Side-chain replacements in a nanobody against a plasmid stabilization protein

The target is a bacterial plasmid stabilization protein. Its binding site combines a strand near the start of the chain with neighboring loops and helices.

Target sequence: MTYRVQITRAAAKTIQALDKPIRRRVLTAIEGLATNPRPHGCVKLTGHDAWRIRVGDYRIVYEIHDAVLLIIVIDAGHRREIYRD

Starting nanobody, 125 residues: QVQLQESGGGLVQAGGSLRLSCAASGRDANIAQTGWYRQAPGKEREFVATINILGGTLYADSVKGRFTISRDNAKNTVYLQMNSLKPEDTAVYYCAADDYVQLTYPDDEENYAYWGQGTQVTVSS

Folding the sequences together gives this model.
Amino acid sequence: MTYRVQITRAAAKTIQALDKPIRRRVLTAIEGLATNPRPHGCVKLTGHDAWRIRVGDYRIVYEIHDAVLLIIVIDAGHRREIYRD
Amino acid sequence: QVQLQESGGGLVQAGGSLRLSCAASGRDANIAQTGWYRQAPGKEREFVATINILGGTLYADSVKGRFTISRDNAKNTVYLQMNSLKPEDTAVYYCAADDYVQLTYPDDEENYAYWGQGTQVTVSS
């Protein structure tokens, strides 16, 4: 079962700004969500229908829409930054 | 709203080249995915190529090695360089775009919210 994976423009611009080695690792992890939306080490964020995985020092926040097989990556950032909507 | 305008179409002999342009305009033209589709008379519209702001590309098998899609962020424009053109490439070419990067299935036309009016490409024998 394969999910569609989309990335918001805001998250994509943050990913684009990453150094090439970490950017590649982040994109590989995001691509893997298509066939494994809840990989080992994922965390469901309390109070929201959103999930988080970590890649190095970065967190990737995404939504899983199981009924329509859709994943939307909504944020990417350094895991020690204060998260803002 | 985002508005897309194609240009660069025309008549060219087989073996020739054309470069199509897709310029995005409108309120906050914040496009993350831009692709090209084409439709020949009496046929279904088909995927040609697509590019996202992360540099990812995908090409239809029928155009691989002959067509190249590229982005100019400064001009907010996407180009389709079409080389080694064949009569089978004759079609109306449409630019399509979306606010989200389409990481999977970027060739599915249902994933594109905005569409241009099309530009005619005619390749003569």

Every structure and binding outcome here is a computed prediction, not a measurement. Residues are numbered sequentially along each chain, without an antibody numbering scheme.

At the start, the binder's CDR3 loop pairs backbone to backbone with the target strand, joining binder V101 to target I7 and binder L103 and T104 to target V5. CDR1 meets target R9, while CDR2 rests on target A12, I15 and Q16. Each round makes one replacement in the incumbent, the best binder so far, and only an improvement is carried forward.

With N30F in CDR1, does the binder become less sticky toward the target? No, it is predicted to be about equally sticky. Asparagine lies against target R9 and hydrogen-bonds to it. Phenylalanine also lies there, bonds through the backbone and reaches target K13, while binder D28 gains a salt bridge to target R9. The added contacts bring no clear benefit.

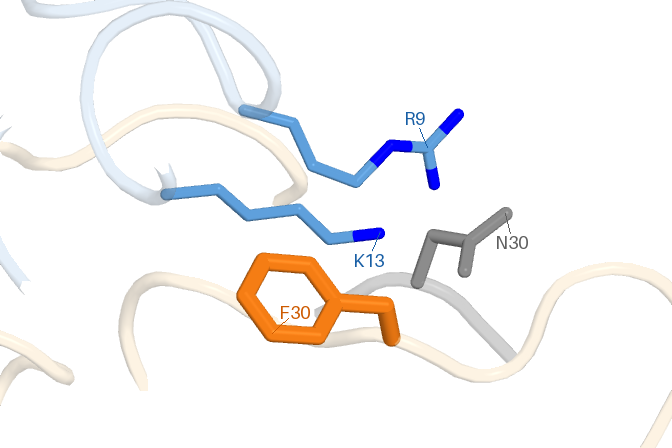
N30F is shown with the old side chain in gray, the new one in orange, and target R9 and K13 in blue. Here and below, any dashes link polar atoms that lie close in one sampled model; the text goes by what most predictions agree on, which may be fewer bonds.

Can the A32G variant out-bind the incumbent? No, it is predicted to fall far short. This CDR1 alanine only grazes target R9, yet with glycine the binder has no reliable placement. Losing the methyl group may leave the loop too flexible.

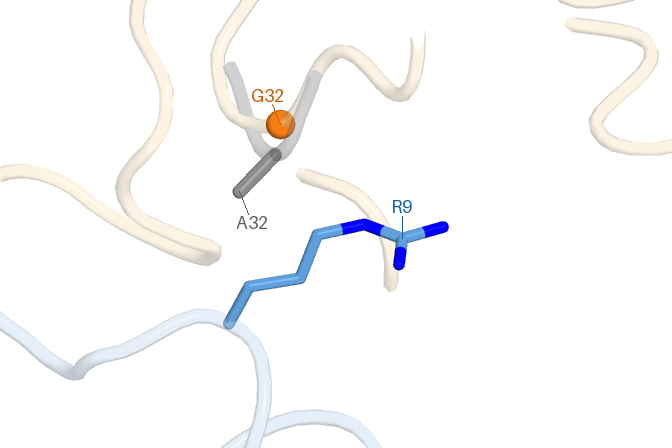
A32G is laid onto the earlier design's pose, beside target R9.

Is A32V a gain or a loss for binding? Seemingly a gain, as modelled. Valine rests against target R9, which alanine hardly reaches, although binder Y105 loses contact with target T2. The branched side chain probably suits the hydrocarbon stretch of the arginine. This variant becomes the incumbent.

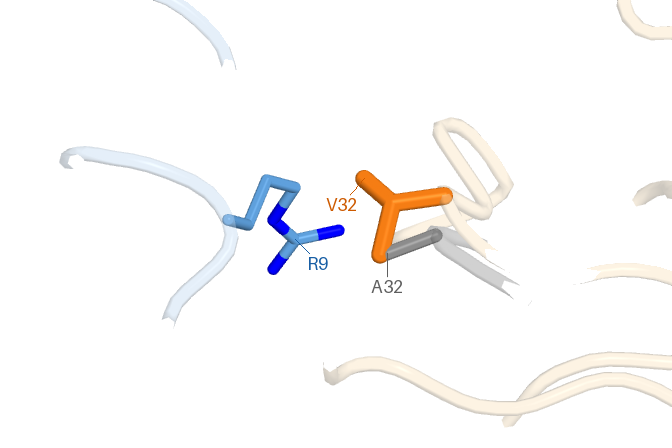
A32V is shown beside target R9.

If the Y100F variant were made, would it lose grip on the target? No, its predicted grip stays about the same. In CDR3, phenylalanine keeps tyrosine's contacts with target Q6, T8 and I72 and adds I7, while binder D99 gains a backbone hydrogen bond with target R9. The hydroxyl appears dispensable, but the incumbent keeps tyrosine.

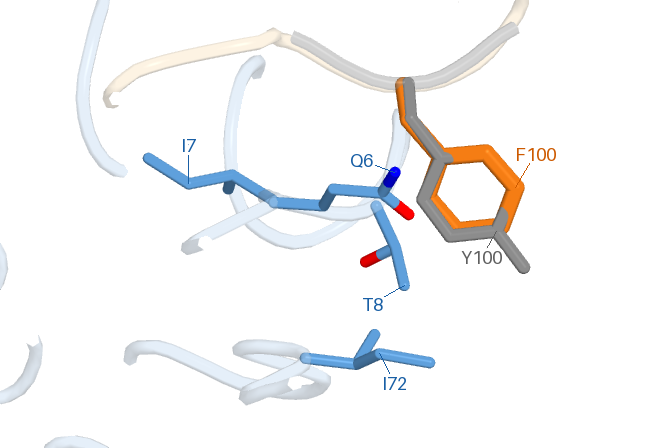
Y100F is shown with target Q6, I7, T8 and I72.

Would the D28E variant bind less well than the incumbent? No, it is expected to bind about as well. Neither acidic side chain makes lasting contact with the target from this CDR1 position. Binder N30 loses a backbone hydrogen bond to target R9 at no evident cost.

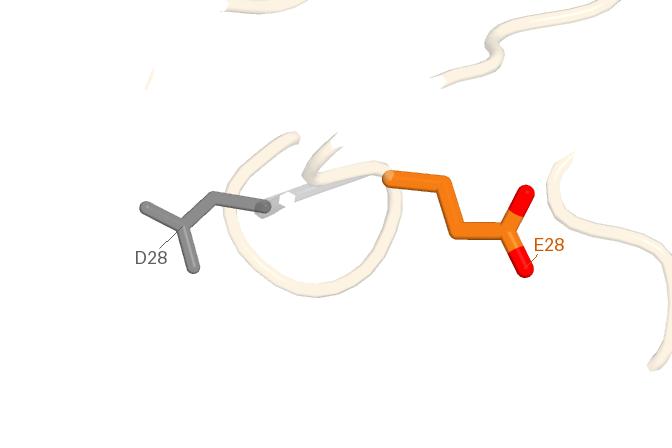
D28E is shown with the old binder laid onto the new pose and no target residue near enough to draw.

Consider N52D in CDR2. Does it raise, lower or preserve binding? It roughly preserves predicted binding. Neither residue steadily touches the target, so the new charge seems to have no partner there. Nearby, binder L54 picks up target L27 without changing the outcome.

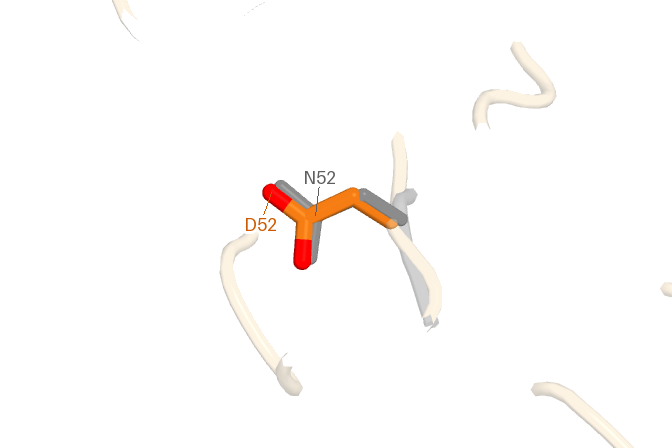
N52D is shown with no target residue near enough to draw.

With Y100S, does the binder become less sticky? Yes, it is predicted to be less sticky. Tyrosine covers target Q6, T8 and I72, whereas serine only brushes I7 and T8. Binder D99 gains a backbone hydrogen bond with target R9, but this apparently cannot make up for the missing ring.

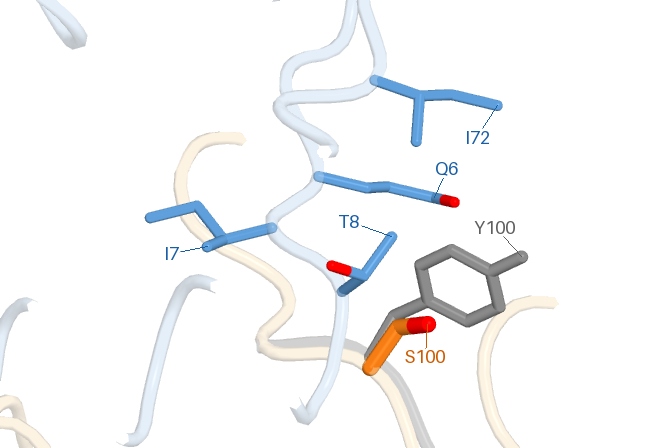
Y100S is shown with target Q6, I7, T8 and I72.

Can the L103H variant out-bind the incumbent? No, its computed binding falls far short. This CDR3 leucine pairs its backbone with target V5 and nestles against target V5, I30 and E31. With histidine, no dependable arrangement of the complex emerges. A polar ring is probably a poor match for this largely hydrophobic patch.

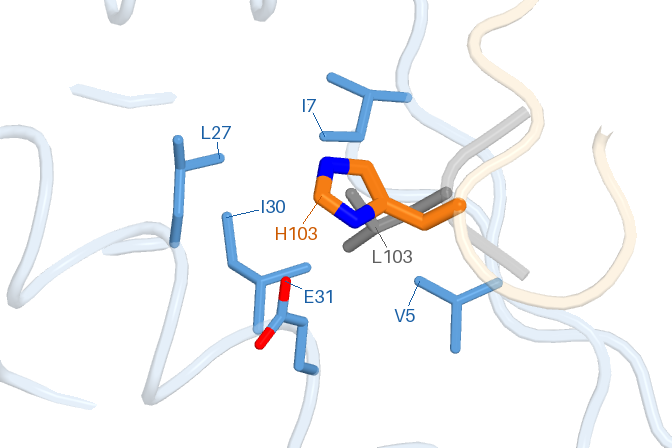
L103H is laid onto the earlier design's pose, among target V5, I7, L27, I30 and E31.

Is V32E a gain or a loss for binding? Seemingly a large loss, by prediction. Valine leans on target R9, and although glutamate could in principle pair with arginine, the variant cannot be placed with confidence. Together with the glycine result, this suggests that the position prefers a compact nonpolar side chain.

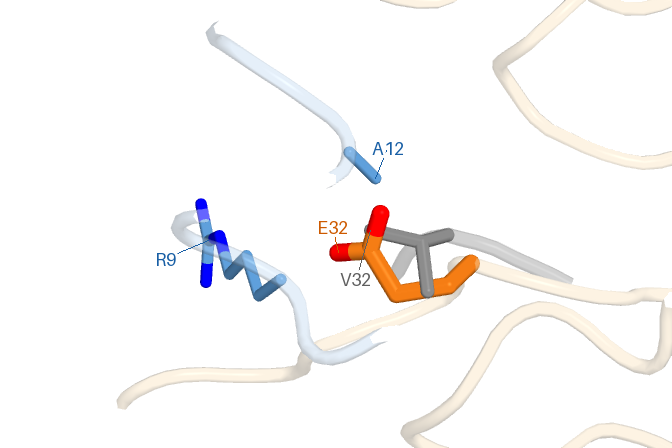
V32E is shown with target R9 and A12.

If the N111L variant were made, would it lose grip? No, its modelled grip is much the same. In CDR3, leucine trades asparagine's hydrogen bond to target R4 for packing against that residue. Binder L103 gains contact with target I7, while binder Y105 loses target R4. These exchanges seem to cancel.

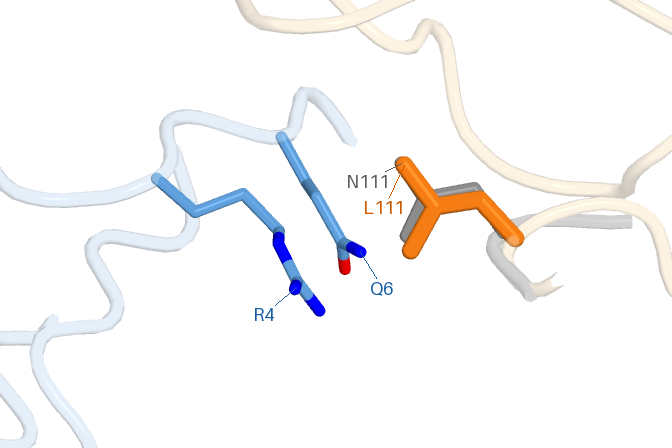
N111L is shown with target R4 and Q6.

Would the N111D variant bind less well than the incumbent? No, it is predicted to bind about as well. The hydrogen bond to target R4 becomes a salt bridge. The cost of drawing charged groups out of water may offset their attraction.

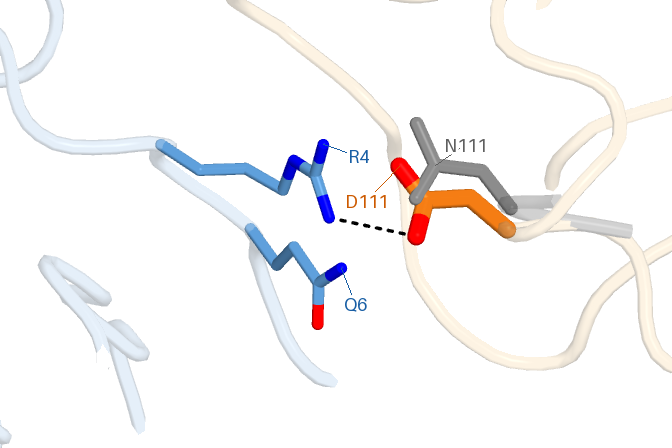
N111D is shown with target R4 and Q6.

Consider L54I in CDR2. Does it raise, lower or preserve binding? Computed binding is roughly preserved. Isoleucine keeps leucine's contacts with target A12 and I15 but exchanges Q16 for R23 and L27. Binder N30 also loses its backbone hydrogen bond to target R9. This helical surface seems to accept either hydrophobic shape.

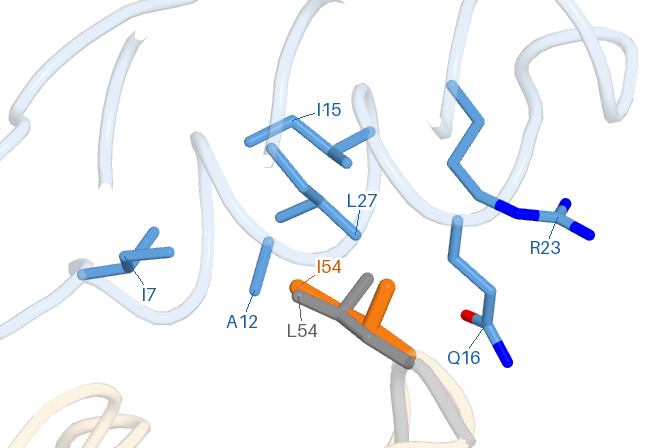
L54I is shown with target I7, A12, I15, Q16, R23 and L27.

With D99N in CDR3, does the binder become less sticky? No, it is modelled as about equally sticky. Aspartate skims target I7, T8 and R9, and asparagine skims only R9. Binder Y105 regains target T2, while binder N30 loses its backbone hydrogen bond to target R9. The charge appears to matter little in this incumbent.

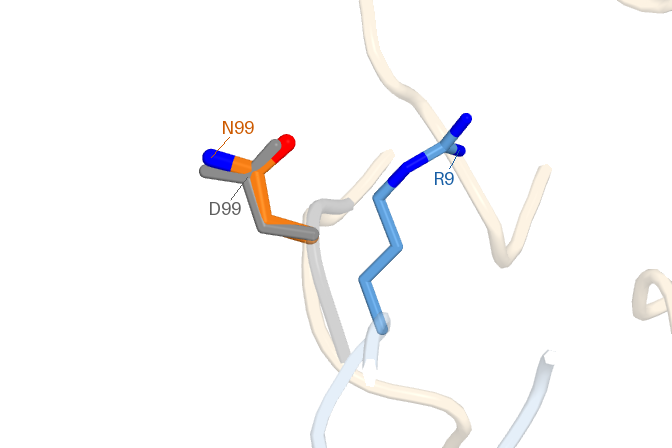
D99N is shown beside target R9.

Can the L103F variant out-bind the incumbent? Yes, it is predicted to do so. Phenylalanine retains leucine's backbone bond with target V5 and its contacts with V5, I30 and E31, and extends to target I7 and L27. The larger nonpolar ring probably fills the space between strand and helix more fully. L103F joins A32V in the incumbent.

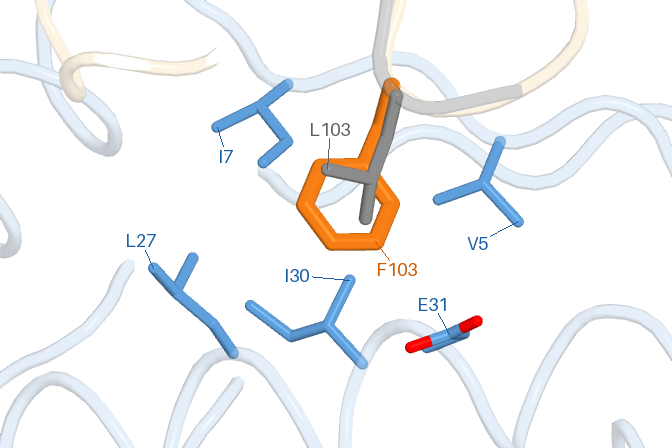
L103F is shown among target V5, I7, L27, I30 and E31.

Is Y100N a gain or a loss for binding? Seemingly a large loss, as computed. Tyrosine now lies across target Q6, I7, T8 and I72. Asparagine hydrogen-bonds to Q6 and touches I7, but gives up T8 and I72. As with serine, a small polar group seems unable to stand in for a broad ring.

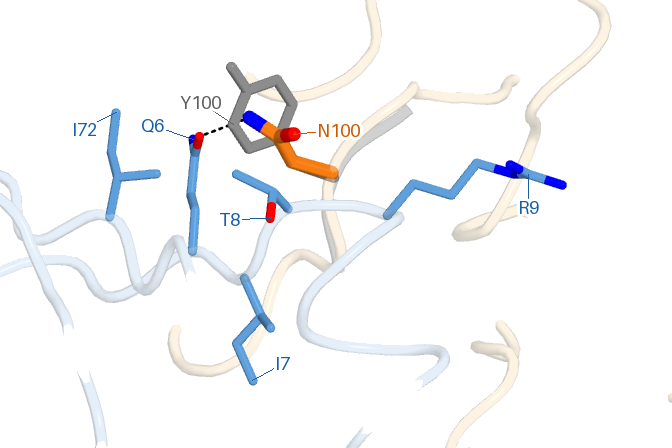
Y100N is shown with target Q6, I7, T8, R9 and I72.

If the F103Y variant were made, would it lose grip? Yes, its predicted grip would loosen greatly. Tyrosine keeps the backbone bond and the contacts with target V5, I7 and E31, but loses target L27 and I30. Its hydroxyl is probably unwelcome among these hydrophobic side chains, which would agree with the histidine result.

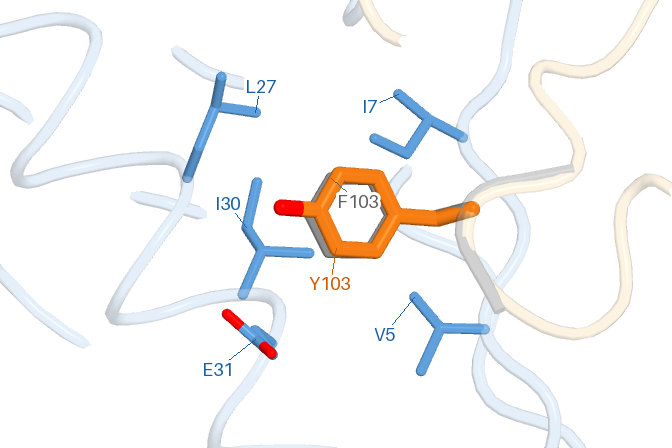
F103Y is shown among target V5, I7, L27, I30 and E31.

Would the I53F variant bind less well than the incumbent? Yes, far less well, according to the prediction. This CDR2 isoleucine sits against target A12 and K13 and makes a backbone hydrogen bond to target Q16. Phenylalanine keeps all of these and adds packing against Q16, so the contacts do not explain the loss.

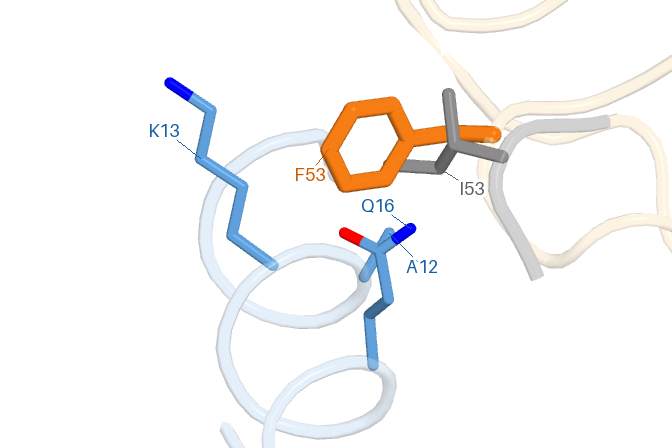
I53F is shown with target A12, K13 and Q16.

Consider N111Y. Does it raise, lower or preserve binding? It raises predicted binding greatly. In this incumbent, asparagine scarcely reaches target R4 and Q6, whereas tyrosine settles against R4. Binder T104 and Y105 gain backbone hydrogen bonds to that arginine, and binder D99 gains a salt bridge with target R9. An aromatic face may hold the flat, charged end of R4 in a way that leucine and aspartate cannot, though those replacements belong to an earlier incumbent. N111Y is carried forward.

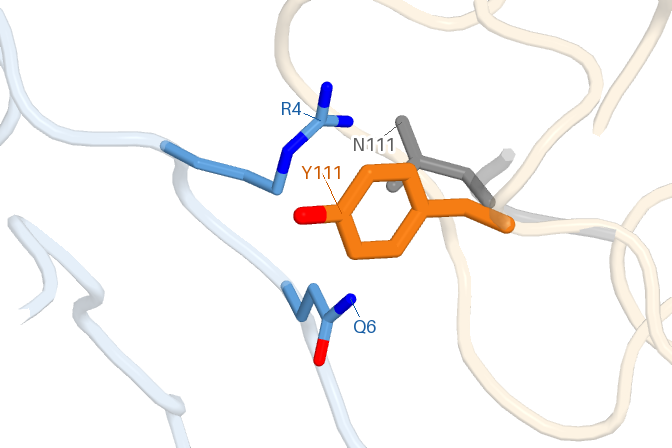
N111Y is shown with target R4 and Q6.

The best design overall carries A32V, L103F and N111Y. It is predicted to bind far better than the starting nanobody, and its interface is modelled with confidence.

Final sequence: QVQLQESGGGLVQAGGSLRLSCAASGRDANIVQTGWYRQAPGKEREFVATINILGGTLYADSVKGRFTISRDNAKNTVYLQMNSLKPEDTAVYYCAADDYVQFTYPDDEEYYAYWGQGTQVTVSS

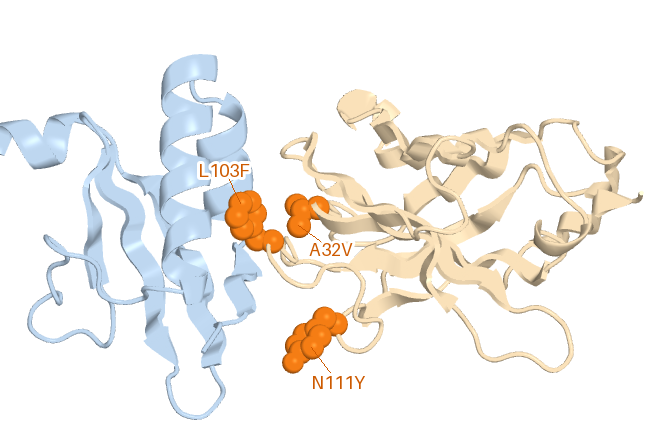
The whole final complex shows the target in pale blue and the binder in pale orange, with side chains that differ from the start as orange spheres.

For this target, the predictions favor a CDR3 that pairs with the target strand through the backbones of binder V101, F103 and T104, supported by well-placed rings. Binder position 103 does best with phenylalanine, which meets target V5, I7, L27 and I30. Position 100 takes tyrosine or phenylalanine over target Q6, T8 and I72. Position 111 does best with tyrosine against target R4, which also forms a salt bridge with binder D108 in the final complex. In the other binder loops, the predictions favor valine at 32 beside target R9, isoleucine at 53, and either leucine or isoleucine at 54.

The same predictions argue against glycine or glutamate at binder position 32, phenylalanine at 53, small polar residues at 100 and polar rings at 103. The charge changes tried at binder positions 52, 99 and 111 make little difference, so a close-fitting side chain appears to be worth more here than an added charge.